# Shaping a helical minibinder against a recombinase zinc ribbon protein

The target is a recombinase zinc beta ribbon domain-containing protein, and the sequence used here may represent just one of its domains.

Target sequence: MILGKCPCCGGNVLSQTITARGQKVHLYHCEHAIKERDVNDDYVFSATSTCRFQVYSNALLRWNKRSLSELEMKKLLQEGQIVVRLHGKKGTREYFKYVVTNPEYGVSILWDREVV

The site combines strands and loops. It offers aromatic side chains (Trp63, Tyr95, Tyr105 and Trp111), a stretch of strand from Val107 to Ile109, and several positive charges, including Arg62, Lys89, Lys90, Arg93 and Lys97. The binder is a 70-residue minibinder that meets this surface mainly with its second and third helices.

Starting binder: SEEEEEERIFRAKLQEAVEEGDPIKVLELIQRFFAKKGGGVSKSLQKFVDKVLDVAEDKYLEQEEESKNN

Here is the predicted structure of the unmutated complex.
């Protein structure tokens, strides 16, 4: 399924379900960011990759955002930012933050930016 | 392994940020490192980060509350 355009290279961003340490997660990745298993069963970028853009659906898990949905990812790719509801580790306070695409990390939380 | 080396480097950077006392820098380092770790990290690193995150988050929220009241 095509989610939108890659902010790094303009290719199509695809959704792939993977299993990581026993958990099913979505990997949202540019079609040009090709990963393959190596001899140690680790995912590495293929030598033919021309892009490194990828987002794990659980990228915000530490703030109790268990999954970034495909719909949220579509909006993020279309608009360049979304507002997400996060919770602290103790769960006593919620706060809203902008999340943006990032070519190196996939997504970034903008801690210094107030959500209006 | 490459993963073990990445974890060692990250732990050192995170400890430096803690010592500097900048909770936003700590939160950014944690977010950026774990954004690439969809499969998780070692239990040792997870325990270290959990402690650091708890402290940094409390400091961040306290600073945010103080700025609203001033």
């Amino acid at each position: 399924m095509i989610l939108g355009k890659c902010p790094c290279c303009g290719g199509n961003v695809l959704s792939q379900t993977i299993t990581a340490r026993g958990q099913k997660v979505h990997l949202y990745h540019c079609e040009h960011a090709i990963k393959e298993r190596d001899v140690n069963d680790d995912y590495v970028f293929s030598a033919t990759s021309t892009c490194r853009f990828q987002v794990y659906s659980n990228a915000l898990l530490r703030w109790n955002k268990r999954s970034l949905s495909e719909l949220e990812m579509k909006k993020l790719l279309q608009e360049g930012q979304i507002v997400v509801r996060l919770h602290g580790k103790k769960g006593t306070r919620e706060y809203f933050k902008y999340v943006v695409t990032n070519p190196e990390y996939g997504v970034s939380i903008l801690w210094d930016r107030e959500v209006v | 392994s490459e993963e073990e080396e990445e974890e060692r480097i990250f732990r050192a950077k995170l400890q430096e940020a803690v010592e500097e006392g900048d909770p936003i820098k700590v939160l950014e380092l944690i977010q950026r490192f774990f954004a690439k770790k969809g499969g998780g990290v070692s239990k040792s690193l997870q325990k270290f980060v959990d402690k650091v995150l708890d402290v940094a988050e409390d400091k961040y929220l306290e600073q945010e509350e103080e700025s609203k009241n001033n």

All structures and binding effects described here are computed predictions, not measurements. Each candidate is made from the current lead, the best design so far, and compared with it.

## The contact faces of helices 2 and 3

The first candidate changes Glu28 to Ile and Phe34 to Leu in helix 2, and scores about level with the starting design. Glu28 lies near the like charge of target Asp112; isoleucine removes that pairing but only grazes target Trp111. Leucine packs against target Arg62 as phenylalanine does, which suggests that this contact does not require a ring. Neither edit is kept.

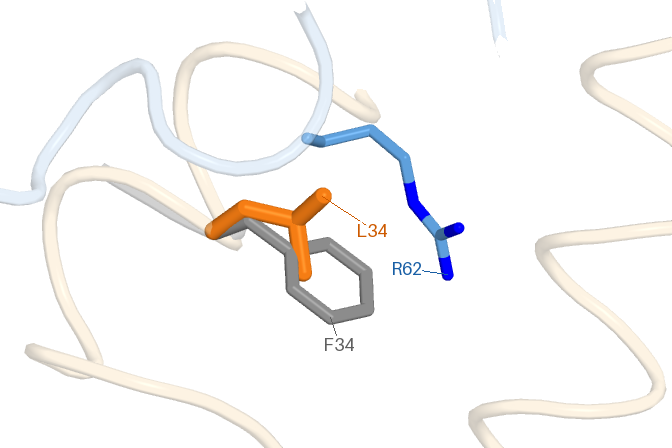
Phe34 to Leu beside target Arg62, with the old side chain in gray, the new one in orange and target residues in blue. These views use one predicted model apiece and draw its polar contacts as dashes; the discussion ignores those that don't recur across predictions.

Combining Gln31 to Tyr in helix 2 with Leu53 to Val in helix 3 is predicted to impair binding severely. Gln31 lies against target Trp63, Ser108 and Ile109 and hydrogen bonds to the backbone of Val107 and Ile109, while Leu53 also packs on Trp63. The candidate cannot be placed reliably on the target, so its new contacts are unknown and the fault could lie with either edit. Both are discarded.

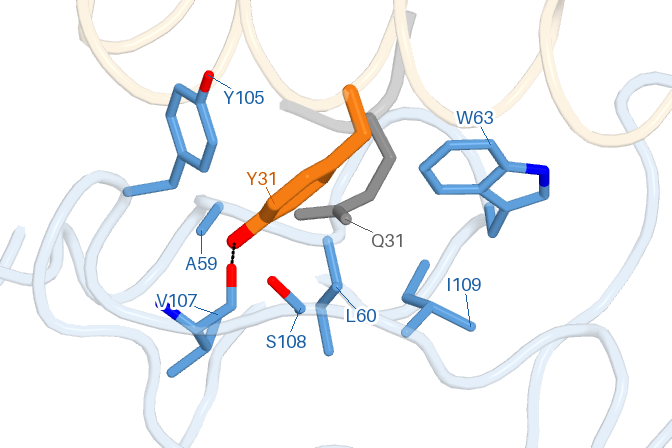
Gln31 to Tyr among target residues including Trp63, Val107, Ser108 and Ile109.

With Leu27 to Gly in helix 2 and Tyr60 to Ile in helix 3, the design underperforms in silico and is dropped. Both original side chains pack on target Trp111. Glycine offers it only a backbone hydrogen bond, and tends to destabilize helices. Isoleucine still touches Trp111 but gives up the tyrosine's packing on target Lys97 and its hydrogen bonds to Lys97 and the Trp111 backbone. Either loss could account for the result.

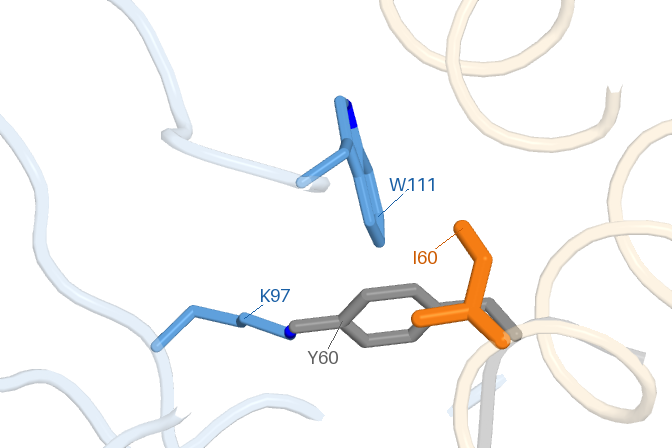
Tyr60 to Ile near target Lys97 and Trp111, with the old binder laid onto the new pose.

## The glycine loop and neighboring helix positions

Gly40 to Leu, in the loop between helices 2 and 3, leaves predicted binding essentially unchanged. The leucine packs against target Arg21, which glycine scarcely reaches, but binder Leu53 loses its contact with target Trp63. The gain and loss may offset each other, and the starting design remains the current lead.

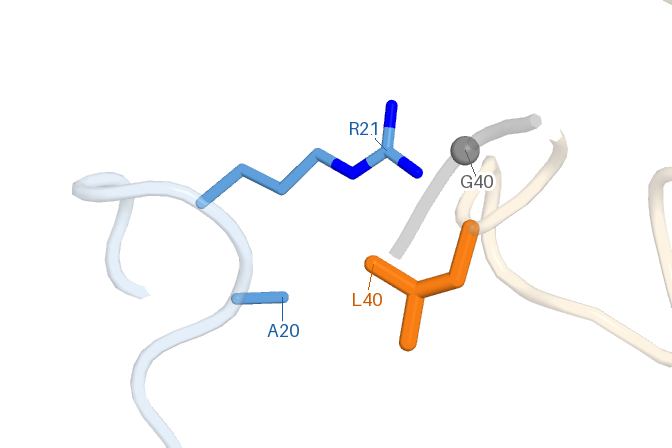
Gly40 to Leu beside target Ala20 and Arg21.

A candidate carrying Gln31 to Phe in helix 2 and Asp50 to Gln in helix 3 scores neither above nor below the current lead, and is set aside. Phenylalanine cannot make the glutamine's hydrogen bonds to the target backbone, but it packs broadly on target Leu60, Trp63 and Val107 through Ile109. Gln50 loses the aspartate's contact with target Lys89. Since a ring can fit at position 31, bulk alone seems an unlikely explanation for the earlier tyrosine result.

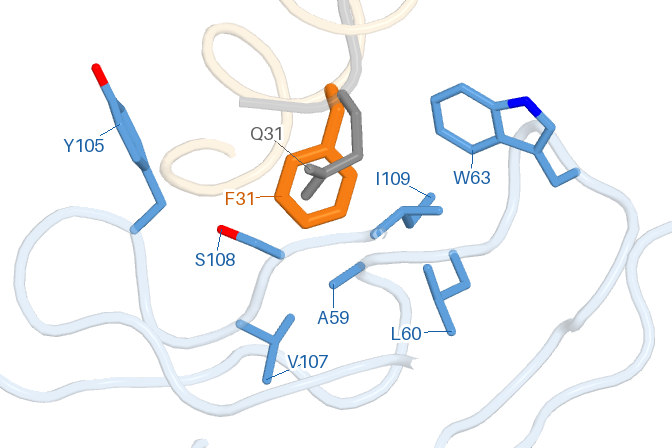
Gln31 to Phe among target residues including Leu60, Trp63, Val107 and Ile109.

Arg32 to Gln in helix 2, together with Gly39 to Met in the loop, makes little difference in silico. Glutamine rests on target Tyr105 as arginine does, so a positive charge appears dispensable there. Methionine adds packing on target Ala20 and Asn58, where glycine only skims Ala20 and Arg21, but binder Leu53 again leaves target Trp63. The edits are not carried forward.

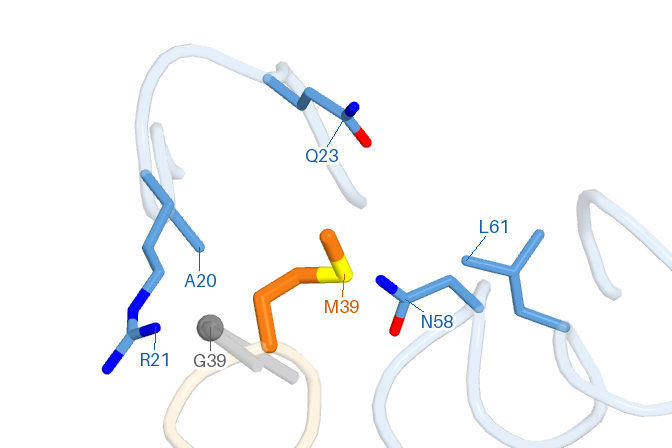
Gly39 to Met near target Ala20, Arg21 and Asn58.

## The end of helix 3

Glu65 to Asp, near the end of helix 3, is predicted to improve binding. Both acids form a salt bridge with target Arg93, and aspartate is simply one methylene group shorter. A less flexible side chain might pay a smaller price for being held in place, but the contacts themselves do not explain the gain. This candidate becomes the current lead.

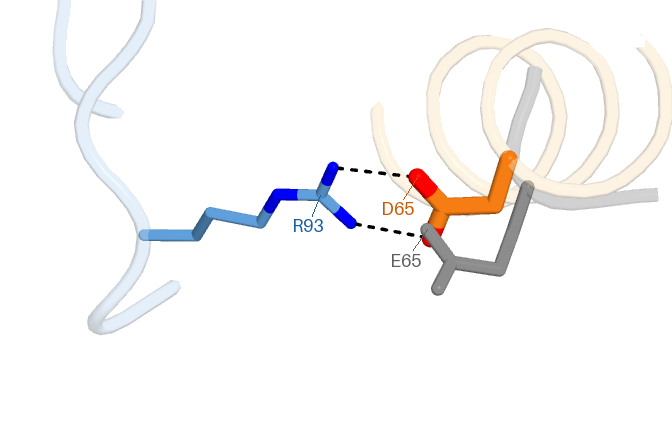
Glu65 to Asp beside target Arg93.

## Around target Trp63 and Trp111

Pairing Ile30 to Val in helix 2 with Lys68 to Asn at the end of helix 3 is predicted to weaken binding greatly. In the current lead, Ile30 packs on target Trp63, which the shorter valine hardly reaches. Lys68 only brushes target Glu114, and asparagine makes no lasting contact. Binder Ala35 and Glu57 also lose their packing on target Tyr105 and Tyr95, respectively. Looser packing against the aromatic residues is a plausible cause, though the edits are not tested apart. Both are rejected.

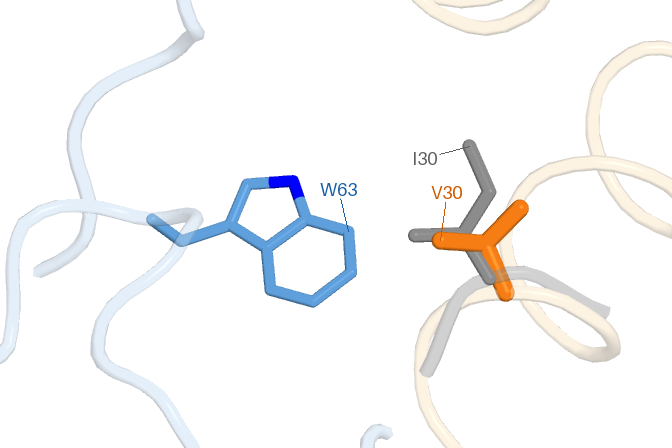
Ile30 to Val next to target Trp63.

The helix 2 edits Leu27 to Phe and Glu28 to Ala give a candidate that scores below the current lead. Phenylalanine keeps the leucine's contact with target Trp111 and extends to Trp63, while alanine loses the glutamate's slight touch on Trp111. Binder Ile30 no longer packs on Trp63, so the larger ring may displace a neighbor as it makes its own contact. The current lead stands.

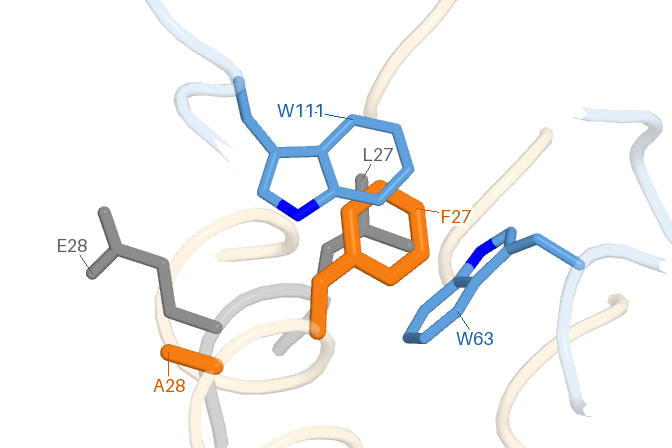
Leu27 to Phe and Glu28 to Ala near target Trp63 and Trp111.

Leu27 to Gln in helix 2, combined with Leu53 to Phe in helix 3, underperforms by a wide margin in silico. Glutamine still lies on target Trp111, but brings a polar amide to an aromatic surface. Phenylalanine keeps the leucine's contacts with target Arg62 and Trp63 and adds Lys89. Meanwhile, binder Ile30, Phe34 and Gly38 lose their respective contacts with target Trp63, Arg62 and Asn58. That pattern suggests that helix 2 and the loop sit less snugly, and the pair is abandoned.

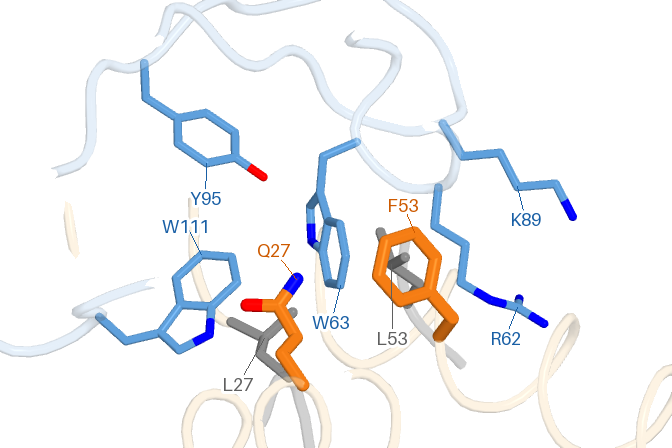
Leu53 to Phe and Leu27 to Gln with target Arg62, Trp63, Lys89, Tyr95 and Trp111.

Changing Glu3 to Asp in helix 1 and Leu27 to Met in helix 2 is predicted to diminish binding, so neither edit is retained. Position 3 trades a like-charge encounter with target Asp42 for a salt bridge to target Arg21, and methionine preserves the packing on target Trp111. The only other loss is between binder Gln31 and target Ser108, so the contacts give no clear reason for the decline. Every replacement of Leu27 so far has appeared in a poorer candidate, although always with a second edit.

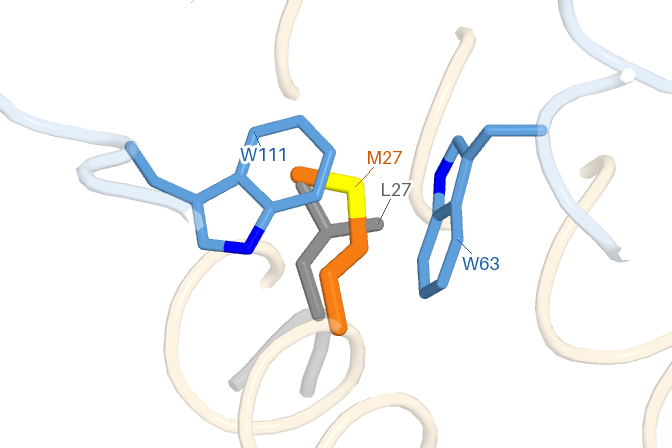
Leu27 to Met near target Trp63 and Trp111.

Two adjacent edits in helix 2, Gln31 to Ser and Arg32 to Asn, are together predicted to strengthen binding. Serine gives up the glutamine's hydrogen bonds to the target backbone, but keeps its packing on target Trp63 and Ile109 and hydrogen bonds to Trp111. Asparagine stays on target Tyr105 and adds a hydrogen bond to Ser108.

Nearby, binder Leu27 gains packing on target Trp63 and a backbone hydrogen bond to Trp111, while binder Ile30 leaves Trp63 and Ile24 shifts from target Trp111 to Asp112. The shorter polar side chains may let the helix settle into a better position. The credit belongs to the pair, which joins Asp65 in the current lead.

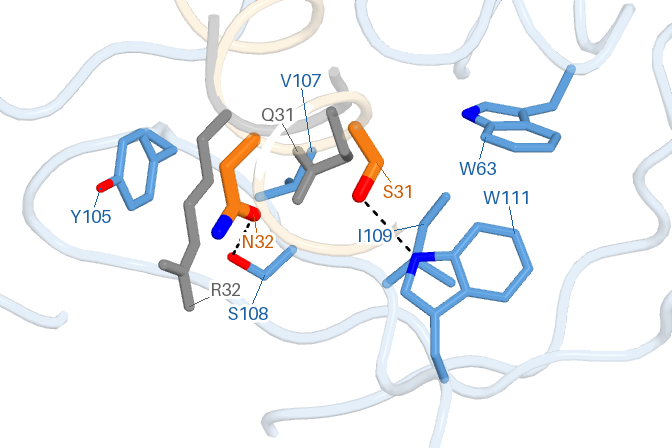
Gln31 to Ser and Arg32 to Asn with target Trp63, Tyr105, Val107, Ser108, Ile109 and Trp111.

## Around the turn from helix 2 to helix 3

Gly39 to Phe in the loop and Asp50 to Pro in helix 3 are jointly predicted to impair binding. In the current lead, the Gly39 backbone hydrogen bonds to target Arg21, whereas phenylalanine makes only a glancing contact with target Asn58. Asp50 forms a salt bridge with target Arg62 and packs on Lys89; proline loses both interactions and can distort a helix. Since glutamine at position 50 was tolerated in an earlier lead, lost charge may not be the whole story. The candidate is discarded.

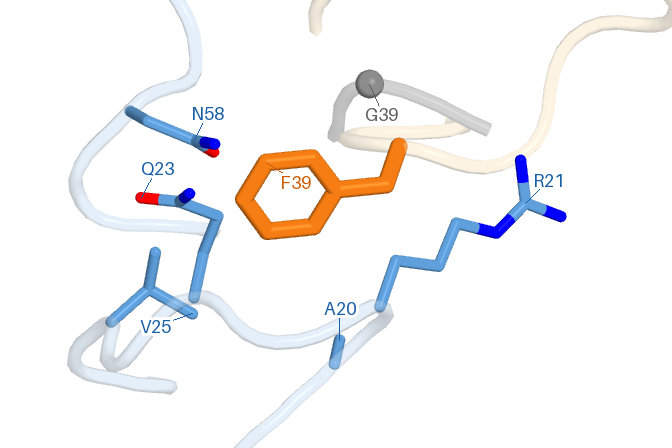
Gly39 to Phe near target Ala20, Arg21 and Asn58.

With Ala35 to Met in helix 2 and Gly40 to Ser in the loop, the design scores far below the current lead and is dropped. Alanine fits against target Ala59. Methionine reaches instead to target Leu60, Val107 and Ile109, and its backbone hydrogen bonds to that of target Tyr56. Serine, like glycine, scarcely meets target Arg21. Binder Leu27 and Glu57 both lose target Trp63, and binder Tyr60 loses target Tyr95. The longer side chain may gain local contacts by shifting the binder away from others, though the serine could also contribute.

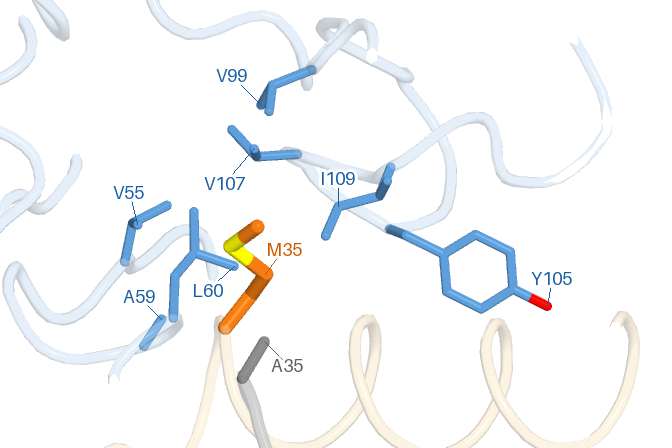
Ala35 to Met among target residues including Ala59, Leu60, Val107 and Ile109.

## The edges of the interface and the acidic face of helix 3

A candidate with Glu2 to Arg in helix 1 and Asp65 to Tyr in helix 3 outperforms the current lead in silico. Neither old residue has a stable target contact, as Asp65 no longer holds its earlier salt bridge. Arginine just grazes target Val44, and tyrosine makes no lasting contact either.

The clearer changes are elsewhere in helix 3: binder Asp54 and Asp58 gain salt bridges to target Lys90 and Arg93, respectively, and binder Glu57 packs on target Tyr95. The benefit may therefore be indirect, and cannot be assigned to one edit. Both enter the current lead.

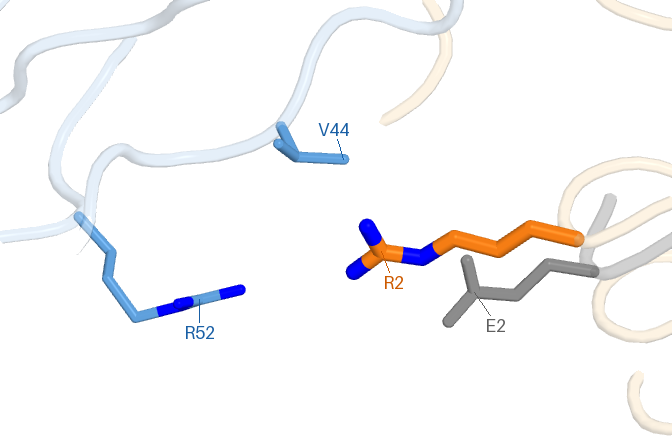
Glu2 to Arg near target Val44 and Arg52.

Lys37 to Trp, at the end of helix 2, is predicted to weaken binding and is not adopted. Neither side chain does more than brush target Tyr56, so the large ring finds no real partner. Binder Ala35, Leu53 and Glu57 lose packing on target Ala59, Arg62 and Trp63, respectively, which suggests a disturbance beyond the edited position.

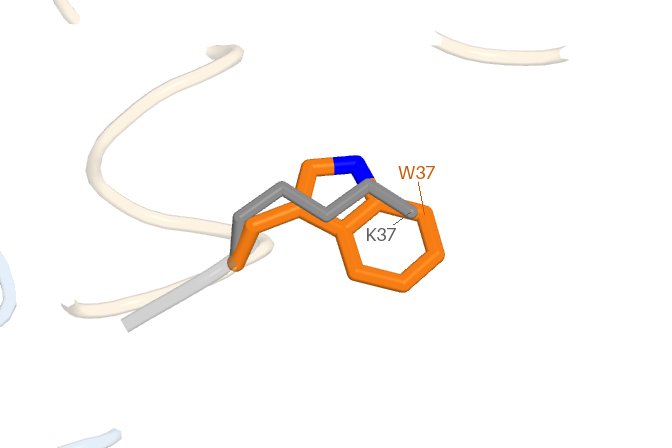
Lys37 to Trp, with no target residue close enough to be drawn.

Gln46 to Ile in helix 3 performs much like the current lead in silico. Glutamine hydrogen bonds to target Arg62 in the starting design, but by now it only skims that residue, as does isoleucine. Binder Asp50 exchanges its salt bridge to target Lys89 for simple packing. Position 46 appears to contribute little here, and glutamine stays.

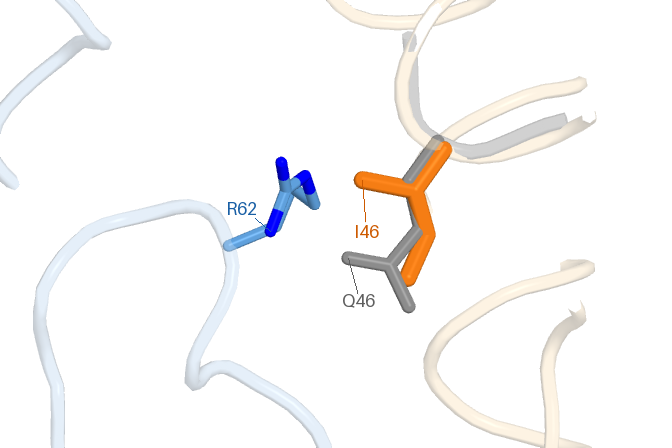
Gln46 to Ile beside target Arg62.

Predicted binding also holds steady with Ile24 to Thr in helix 2. Isoleucine packs on target Asp112, while the smaller, more polar threonine only lightly touches Trp111 and Asp112. Binder Leu27 also loses target Trp63. This edge of the site seems tolerant, but the edit offers no advantage and is not kept.

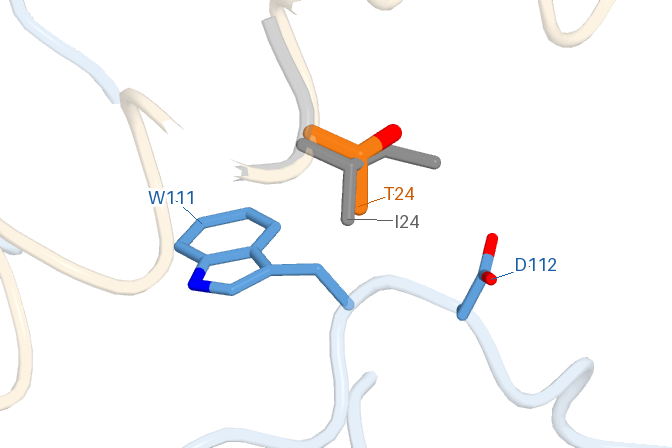
Ile24 to Thr near target Trp111 and Asp112.

The helix 3 edits Asp54 to Ser and Glu57 to Gln together underperform the current lead in silico. Serine replaces a salt bridge to target Lys90 with a hydrogen bond to Lys89. Glutamine keeps the glutamate's packing on target Trp63 but loses both packing and hydrogen bonding with Tyr95. The salt bridge from binder Asp58 to target Arg93 also disappears. Removing negative charge opposite such a basic surface probably explains the decline, and both acids are retained.

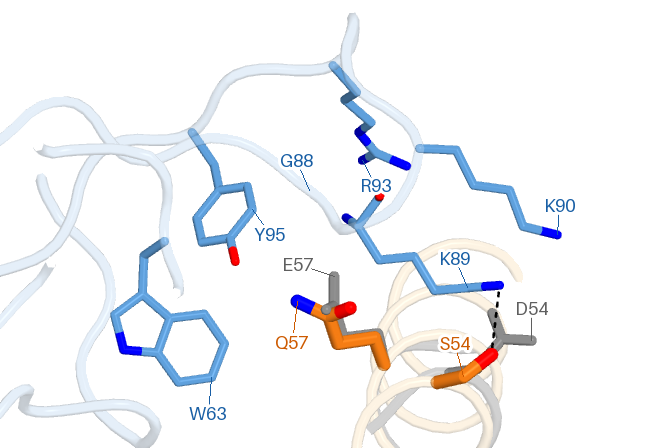
Glu57 to Gln and Asp54 to Ser with target residues including Trp63, Lys89, Lys90, Arg93 and Tyr95.

## The interface as a whole

The best design differs from the start by Glu2 to Arg, Gln31 to Ser, Arg32 to Asn and Glu65 to Tyr, the last by way of aspartate. It scores far above the starting design in silico, and its interface is predicted with confidence.

Final binder: SREEEEERIFRAKLQEAVEEGDPIKVLELISNFFAKKGGGVSKSLQKFVDKVLDVAEDKYLEQEYESKNN

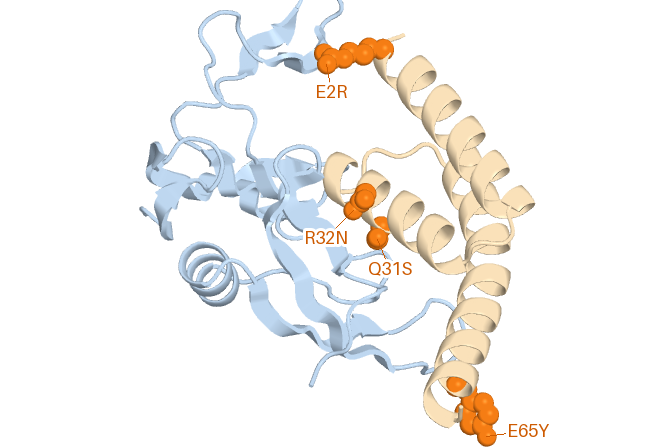
The final complex, with the target in pale blue, the binder in pale orange and side chains that differ from the start as orange spheres.

The predictions favor a binder that covers target Trp63 and Trp111 with medium-sized hydrophobic side chains, here Leu27 and Leu53. Binder Tyr60 complements them by packing on target Tyr95, Lys97 and Trp111 while also forming hydrogen bonds. On helix 2, the preferred combination is a short polar pair, Ser31 and Asn32, bonding to target Trp111 and Ser108, with a small Ala35 against target Ala59. Along helix 3, the predictions favor acids: Asp50, Asp54 and Asp58 face target Arg62, Lys89, Lys90 and Arg93, and Glu57 bonds to target Tyr95. Binder positions 24 and 46 appear more forgiving, and the contribution of positions 2 and 65 seems indirect.

The modelled results argue against extra bulk at binder positions 35 and 37, proline within helix 3, neutralizing Asp54 and Glu57 together, and disturbing Leu27, Ile30, Leu53 or Tyr60. Most of these cautions come from paired edits and so remain inferences. Added contacts from the glycine loop bring no predicted gain, and what the predictions favor throughout is keeping both helices seated around the target's tryptophans and basic loops.